Researcher: The target is a PqqD family protein from an Omnitrophica bacterium: MNLANRRFCKNPDHISRVVDNQAIIVLTKATLSTTEKFFVLNDTGSRVWDLLDGRGGIGHIVRTICKEFDIAEKKAEEDTLEFFEELLKNELISVSDN

The starting binder is a nanobody: QVQLVESGGGLVQAGGTLKLSCAASGSISDFDYEAWYRQAPGKQRELVASITDKGQTYYADSVKGRFTISKDNAENTLYLRMNSLKPEDTAVYYCKAIQDGHRYSSLYWGQGTQVTVSS

Structure prediction before any mutation:
């Protein structure tokens, strides 16, 4: 199991923008209900989202987060993996092993 | 999957009373913040009242003393009791809920319910 060697990209079917230094992701693709859902990312989540450009794997993202936010590497790795699982579950990212 | 469904809107004469409901399905014990917003034709959506998971409330100046926000955790429902209604209260009223997480917050909006106050 080596998710660190996989590459990920944002699903082009979703809309995101940055407002007040926070990324906002709109889940309008699943408008089967009358309720609109938005993810409002905090500082670290927004940075992870920005780094999802299809170029690097989880390892690159973790190292960047460690440097920029002064977070212990083990904590950054755990948080990033959990966040990736949520993004995959909601179809906001996909594997891009092109 | 969280759904918010507003109800209780309608046509009412000035000076009247309405009680709006926002029923949530899913796990609403996780909401950290709930609010009512309204949008009149040609205007931006504005905050009317809010309540936190600790029970602290906020009211816009235009509705203080007339409106009361409350929640019923047993029924998973947010309420807005609107007294002494005025024509300028005419708007679509929206329910908003926020669940905070470690890396993101989930923000939900209902579809809205129309309130029309006639003179």
């Amino acid at each position: 199991m080596n998710l660190a060697n996989r590459r990920f990209c944002k699903n082009p079917d979703h809309i995101s923008r940055v407002v007040d230094n926070q990324a906002i992701i709109v889940l309008t693709k699943a408008t089967l209900s009358t309720t609109e859902k938005f993810f409002v990312l905090n500082d670290t989540g927004s940075r992870v989202w920005d780094l999802l450009d299809g170029r690097g794997g989880i390892g690159h993202i973790v190292r960047t987060i460690c440097k920029e936010f002064d977070i212990a590497e083990k904590k950054a790795e755990e948080d990033t993996l959990e966040f990736f699982e949520e993004l995959l579950k909601n179809e906001l990212i996909s594997v891009s092993d092109n | 999957q969280v759904q918010l469904v507003e109800s209780g809107g309608g046509l009412v004469q000035a000076g009247g009373t309405l009680k709006l409901s926002c029923a949530a399905s899913g796990s609403i014990s996780d909401f950290d913040y709930e609010a009512w917003y309204r949008q009149a034709p040609g205007k931006q959506r504005e905050l009317v009242a809010s309540i936190t998971d600790k029970g602290q409330t906020y009211y816009a100046d235009s509705v203080k003393g007339r409106f009361t926000i409350s929640k019923d955790n047993a029924e998973n429902t947010l309420y807005l009791r609107m007294n002494s209604l005025k024509p300028e209260d005419t708007a679509v009223y929206y329910c908003k809920a926020i669940q905070d997480g470690h890396r993101y917050s989930s923000l939900y909006w209902g579809q809205g319910t129309q309130v029309t106050v006639s003179s």

Where do they meet?

Modeller: Along the target's strand from Glu36 to Leu41, its flanking loops, and a helical face bearing Asp79, Phe83 and Glu86. The binder's CDR3 pairs backbone to backbone with that strand, helped by nearby framework residues. The structures and binding verdicts here all come from computation, not experiment.

Numbering is sequential along each chain, not by an antibody scheme. Leu4 and residues above 100 are the binder's; all others named are the target's. Each variant is compared with the parent sequence, the best design so far.

Researcher: Is the binder predicted to be worse after Ser105 to Ile together with Ser106 to Trp?

Modeller: Yes, far worse. In the parent, Ser105 makes a backbone hydrogen bond with Val40, while Ser106 only grazes Lys37, Phe38 and Phe39. The variant has no reliable pose. Added bulk may disrupt the strand pairing, but neither substitution can be singled out.

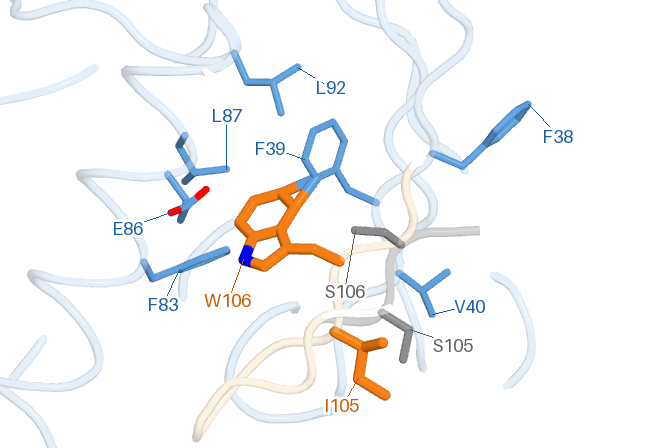
Ser105 to Ile and Ser106 to Trp near Phe38, Phe39 and Val40, with old side chains gray, new ones orange and target residues blue. Throughout, dashed lines are the polar contacts of just the one model drawn; the discussion ignores those that don't recur across predictions.

Researcher: Assume Tyr104 to Arg is introduced. Is binding predicted to drop?

Modeller: Yes, sharply. Tyr104 rests against Phe39, Leu41, Phe83 and Glu86, and with Arg the complex is no longer confidently placed. That patch is mostly hydrophobic, so it plausibly resists a charge, even with Glu86 close by.

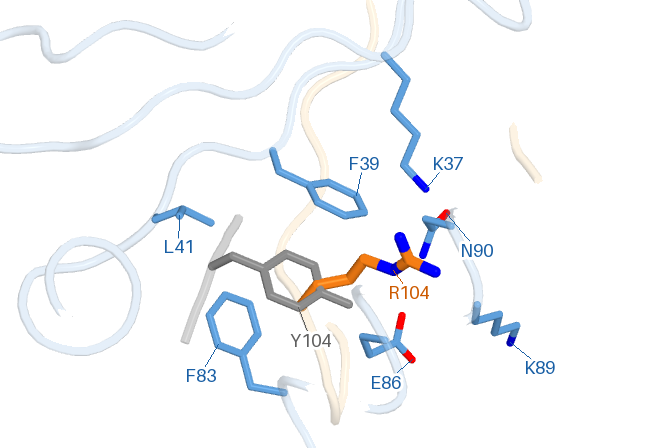
Tyr104 to Arg, laid onto the parent's pose, near Phe39, Leu41, Phe83 and Glu86.

Researcher: How does Tyr108 to Glu change predicted affinity?

Modeller: It probably lowers it greatly. Tyr108 lies against Thr35 and Lys37. Glu could in principle pair with that lysine, but no dependable pose emerges, suggesting that the ring's broad surface matters more than an opposite charge.

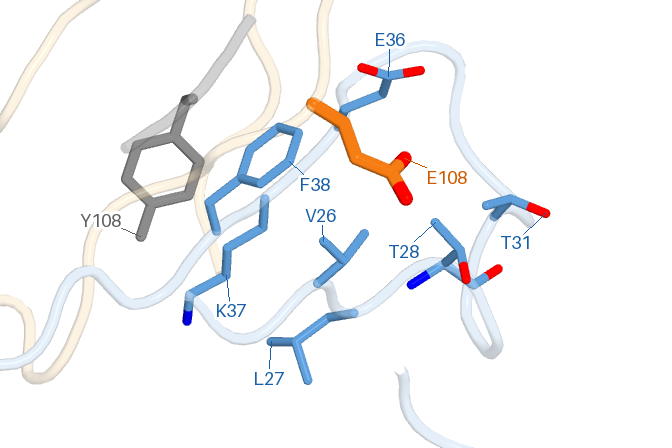
Tyr108 to Glu, overlaid on the parent's pose, near Glu36, Lys37 and Phe38.

Researcher: Would a variant with Ser105 to Arg and Leu107 to Phe beat the parent sequence?

Modeller: Probably not; it is predicted to fall short. Ser105 pairs with Val40, while Leu107 pairs with Phe38 and touches both Phe38 and Val40. With both side chains enlarged, the binding mode becomes uncertain, and either could be responsible.

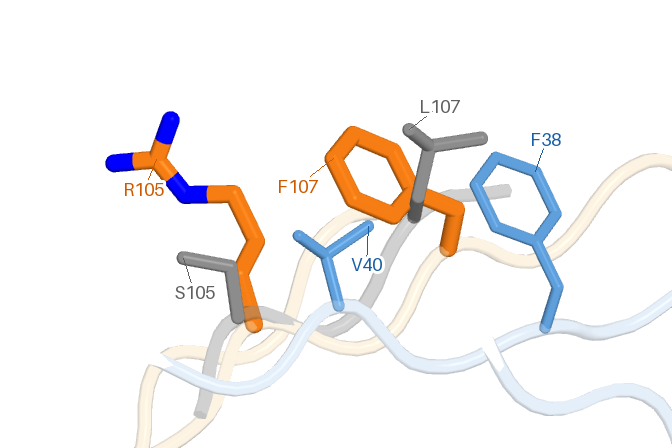
Ser105 to Arg and Leu107 to Phe beside Phe38 and Val40.

Researcher: True or false: Arg103 to Asp weakens predicted binding.

Modeller: False, it is predicted to strengthen. Arg103 has a backbone hydrogen bond with Asn42, packing against Asp79 and Phe83, and a salt bridge to Asp79. Asp keeps the backbone bond and the packing, adds a hydrogen bond to Thr44 and touches Gly45. It also replaces the salt bridge with two negative charges close together, so I infer that the new fit outweighs the repulsion. Asp103 joins the parent sequence.

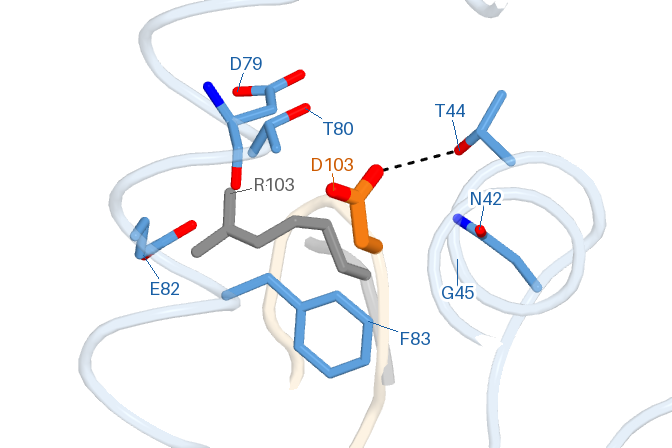
Arg103 to Asp among Asn42, Thr44, Gly45, Asp79 and Phe83.

Researcher: Is the binder expected to be worse after Tyr104 to Phe?

Modeller: Yes, much worse. Only the hydroxyl is removed, yet the packing against Phe39, Leu41, Phe83 and Glu86 gives way to an uncertain pose. The tyrosine makes no hydrogen bond to the target, so its contacts don't explain this.

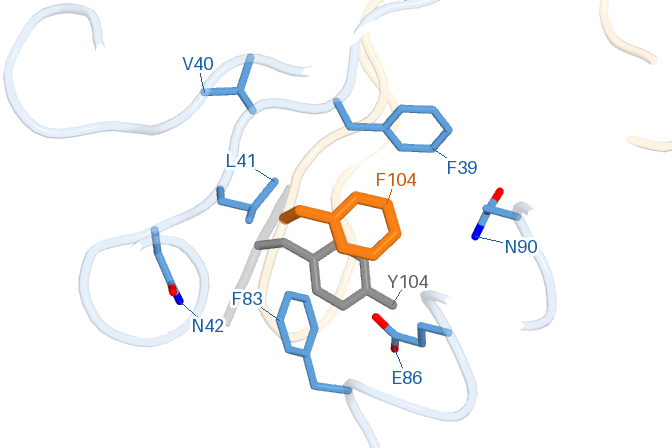
Tyr104 to Phe near Phe39, Leu41, Phe83 and Glu86.

Researcher: Suppose we introduce Ser106 to Arg. Is binding predicted to drop?

Modeller: Yes, steeply. Ser106 makes only glancing contact with the strand, and the Arg variant finds no convincing placement. A long, positive side chain may sit badly beside Lys37.

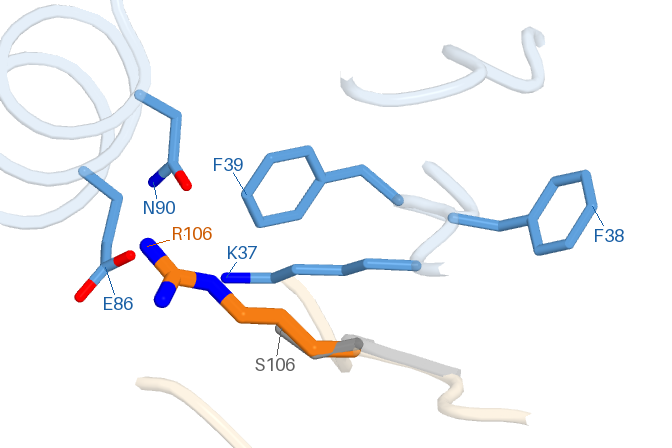
Ser106 to Arg, laid onto the parent's pose, near Lys37, Phe39 and Glu86.

Researcher: What does Asp103 to Ser do to affinity?

Modeller: It is predicted to lower it a great deal. Ser removes the like charge beside Asp79, but the pose becomes unreliable. It may be too small to replace Asp's contacts with Thr44, Gly45 and Phe83.

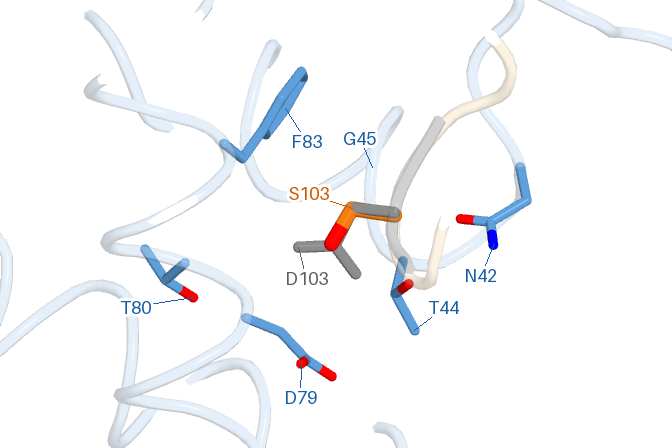
Asp103 to Ser near Asn42, Thr44, Asp79 and Phe83.

Researcher: If the Tyr104 to Gln variant were built, would it beat the parent?

Modeller: Probably not; it is modelled as far weaker, with no trustworthy pose. A polar amide is presumably a poor partner for Phe39, Leu41 and Phe83, which the tyrosine ring covers.

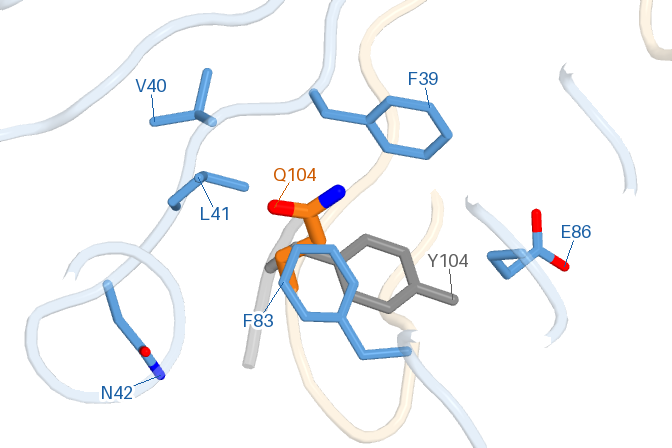
Tyr104 to Gln, set on the parent's pose, near Phe39, Leu41 and Phe83.

Researcher: True or false: Ser106 to Phe makes a weaker binder.

Modeller: True, it is predicted to be much weaker. Serine's light touch on Lys37, Phe38 and Phe39 might suggest room to fill, but Phe leaves the complex poorly defined. With the Arg and Trp variants, this hints that very large side chains don't fit here.

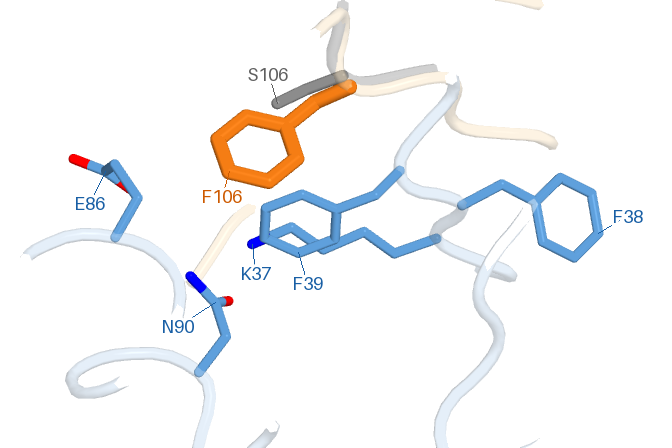
Ser106 to Phe beside Lys37, Phe38 and Phe39.

Researcher: Is predicted binding worse after His102 to Glu?

Modeller: Yes, far worse. His102 hydrogen-bonds through its backbone to Asn42 and leans on Asp79. The variant can't be placed with confidence, perhaps because Glu adds another negative charge near Asp79, Glu82 and the binder's own Asp103.

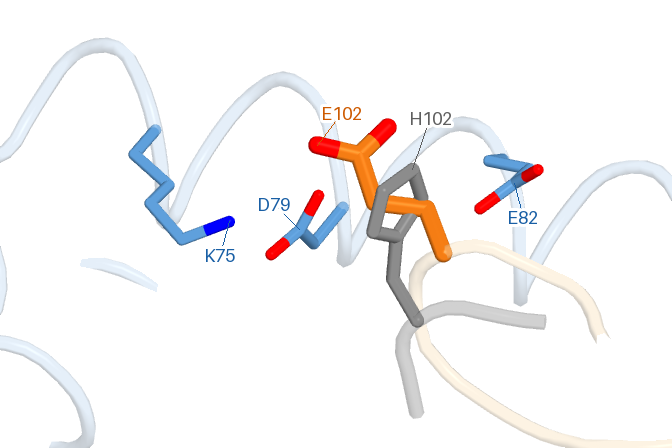
His102 to Glu, overlaid on the parent's pose, near Lys75, Asp79 and Glu82.

Researcher: Assume Tyr108 becomes Val. Is binding predicted to drop?

Modeller: Yes, heavily. In this parent, Tyr108 touches Thr35 and Lys37 and also hydrogen-bonds to Lys37. Val gives no reliable pose; it likely lacks the reach for that packing and has no polar group on its side chain.

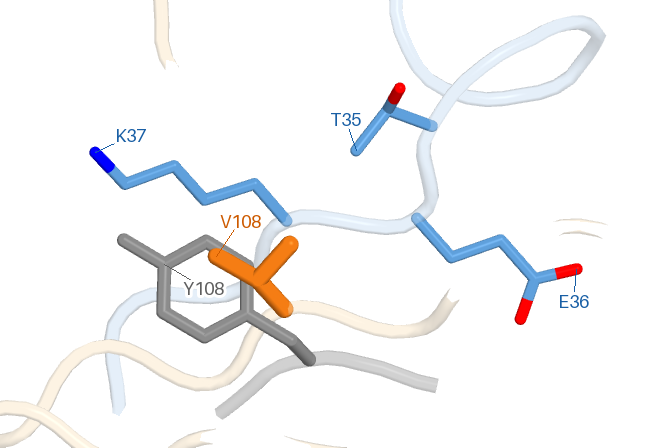
Tyr108 to Val near Thr35, Glu36 and Lys37.

Researcher: How does Leu107 to Gln change affinity?

Modeller: The prediction is a large decrease. Gln keeps the backbone bond with Phe38 and the contact with Val40, but loses leucine's packing against Phe38. Asp103 also stops packing against Asp79. Backbone pairing alone seems insufficient here without a nonpolar side chain.

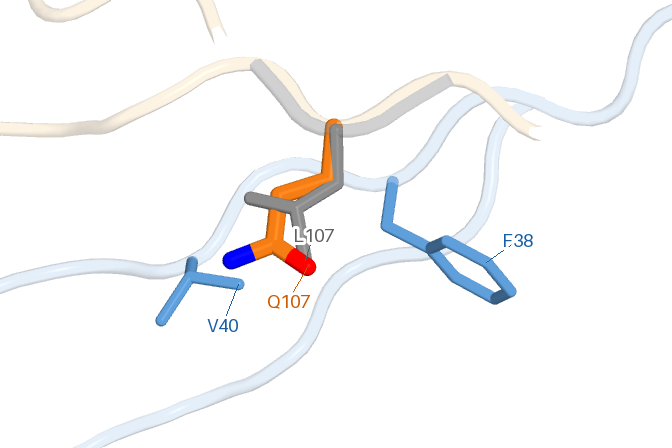
Leu107 to Gln beside Phe38 and Val40.

Researcher: Would a Ser105 to Met variant outdo the parent sequence?

Modeller: Probably not; it is expected to fall far short, with no settled pose. Ser105 contributes only its backbone bond with Val40, which Met could also make, so the contacts offer no explanation. All three replacements here are larger than serine, which may indicate limited room.

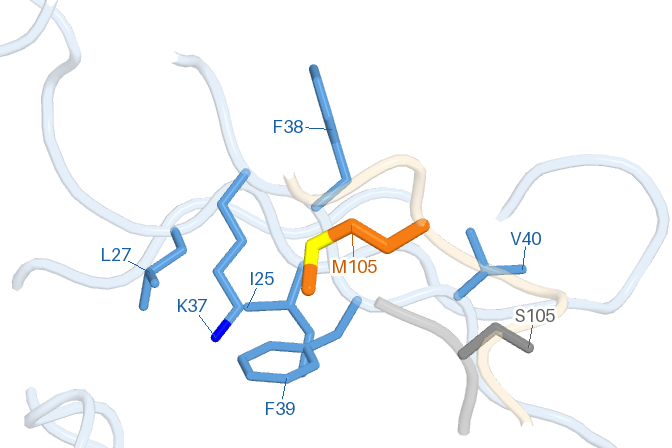
Ser105 to Met, laid onto the parent's pose, near Ile25, Phe38 and Val40.

Researcher: True or false: Asp103 to Ser with Tyr104 to Asp weakens the binder.

Modeller: True, predicted binding is far weaker and the pose is in doubt. The parent's contacts around Thr44 and Phe39 can no longer be assigned. Ser103 is already damaging alone, so this says little about Asp104, though a charge seems ill suited to that hydrophobic patch.

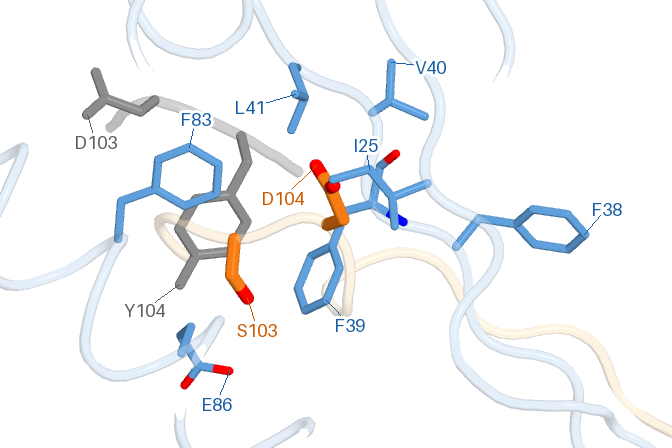
Asp103 to Ser and Tyr104 to Asp, set on the parent's pose, near Phe39, Leu41, Phe83 and Glu86.

Researcher: Is the binder predicted to be worse after His102 to Asn plus Tyr108 to Leu?

Modeller: Yes, by a wide margin. The pair replaces the ring against Asp79 and the ring against Thr35 and Lys37, and no credible pose results. That fits the earlier losses at both positions, but the blame can't be divided.

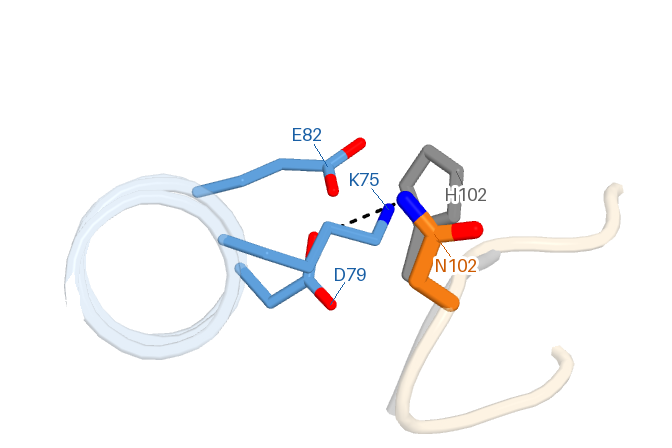
His102 to Asn near Lys75, Asp79 and Glu82.

Researcher: Assume Tyr104 to Ile is introduced. Is binding predicted to drop?

Modeller: No, it's predicted to rise. Ile keeps the contacts with Phe39, Leu41, Phe83 and Glu86, reaches Leu87 and adds a backbone hydrogen bond to Glu86. Its neighbours adjust: His102 moves its backbone bond from Asn42 to Glu86 and leaves Asp79, while Asp103 trades its bond to Thr44 for a further bond and packing with Asn42. Since Phe fares badly, hydrophobicity alone can't be the reason; a compact, branched shape may seat better. Ile104 is carried forward.

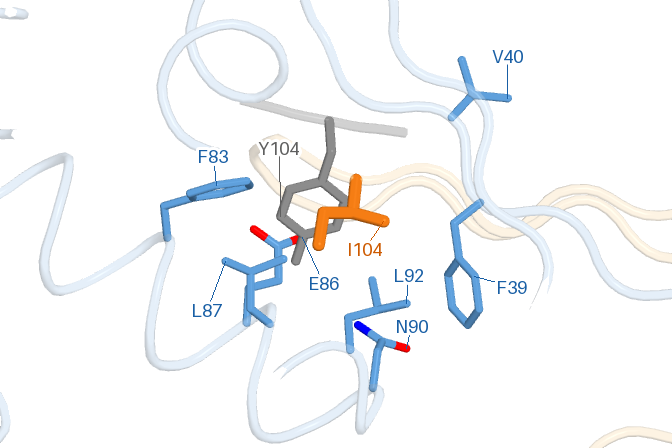
Tyr104 to Ile among Phe39, Phe83, Glu86 and Leu87.

Researcher: How do Ser106 to Ile and Leu107 to Ile together change affinity?

Modeller: They probably raise it, according to the prediction. Ile106 packs against Lys37 and Phe39, which serine only brushes. Ile107 keeps the backbone bond with Phe38 and packs against that residue, whereas Leu107 in this parent leans on Val40.

Elsewhere, Gln111 gains packing and a hydrogen bond with Thr34, and His102 returns to Asp79. His102 and Asp103 lose backbone bonds to Glu86, but Asp103 also escapes that residue's like charge. Isoleucine branches at its beta carbon and favors strands, which may help, though neither substitution can take the credit alone. Both enter the parent sequence.

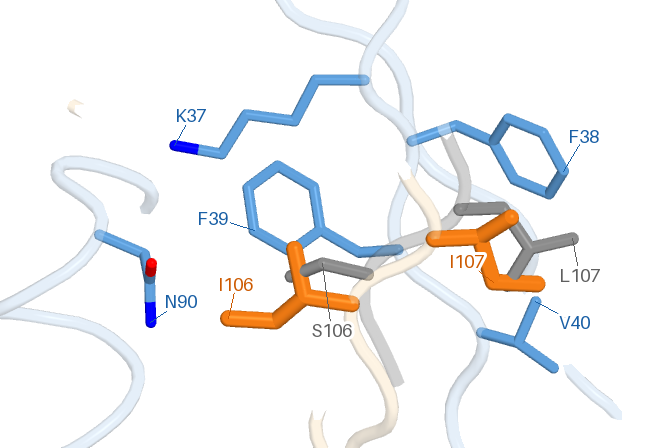
Ser106 to Ile and Leu107 to Ile along Lys37, Phe38, Phe39 and Val40.

Researcher: Would a variant with Asp103 to Lys and Ile104 to Leu beat the parent?

Modeller: Probably not; they are predicted to be about even. Lys keeps the backbone pairing with Asn42 and the packing against Asn42 and Phe83. It swaps Asp's extra bond to Asn42 for one to Thr44, and touches Gly45 and Asp79. Leu matches Ile's contacts with Phe39, Leu41 and Glu86, while Gln111 loses its bond to Thr34. Gains and losses may cancel, and the parent stays.

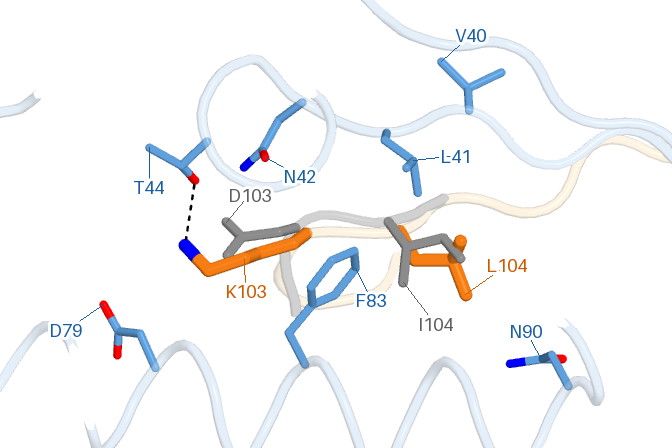
Asp103 to Lys and Ile104 to Leu near Leu41, Asn42, Thr44, Asp79 and Phe83.

Researcher: Which design comes out best overall?

Modeller: The one with Arg103 to Asp, Tyr104 to Ile, Ser106 to Ile and Leu107 to Ile. It is predicted to bind far better than the start, with a confidently modelled interface.

Its sequence is: QVQLVESGGGLVQAGGTLKLSCAASGSISDFDYEAWYRQAPGKQRELVASITDKGQTYYADSVKGRFTISKDNAENTLYLRMNSLKPEDTAVYYCKAIQDGHDISIIYWGQGTQVTVSS

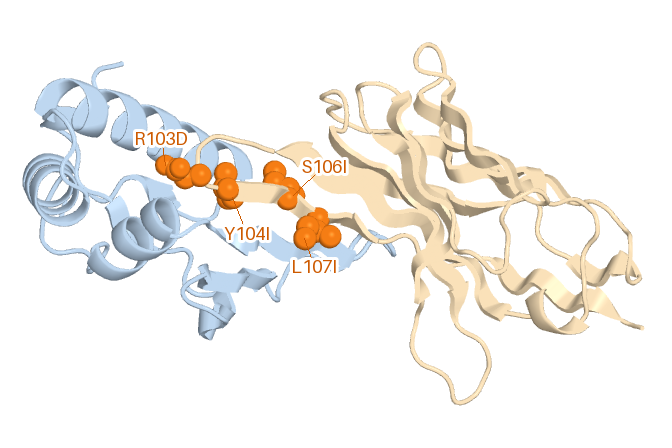
The whole final complex, with the target pale blue, the binder pale orange and side chains that differ from the start as orange spheres.

Researcher: So what does this target want from a binder?

Modeller: The predictions favor a strand laid against the target's own, with backbone bonds from binder positions 103, 105, 107 and 109 to Asn42, Val40, Phe38 and Glu36. Leu4 and Gln111 add contacts with Thr35 and Thr34.

Along that strand, they favor branched aliphatic side chains: Ile at 104 against Phe39 and Leu41, and Ile at 106 and 107, tested only as a pair. Position 103 seems to depend more on contacts around Asn42 and Phe83 than on charge, since Asp improves on Arg, and Lys holds level when paired with Leu104. His102, the small Ser105 and Tyr108 are best kept, as every variant replacing them does worse.

They disfavor Glu at 102, Ser at 103, Arg, Gln or Phe at 104, larger residues at 105, Arg or aromatics at 106, Gln at 107, and loss of the tyrosine at 108. Most of those variants have no dependable pose, so the reasons remain inferences.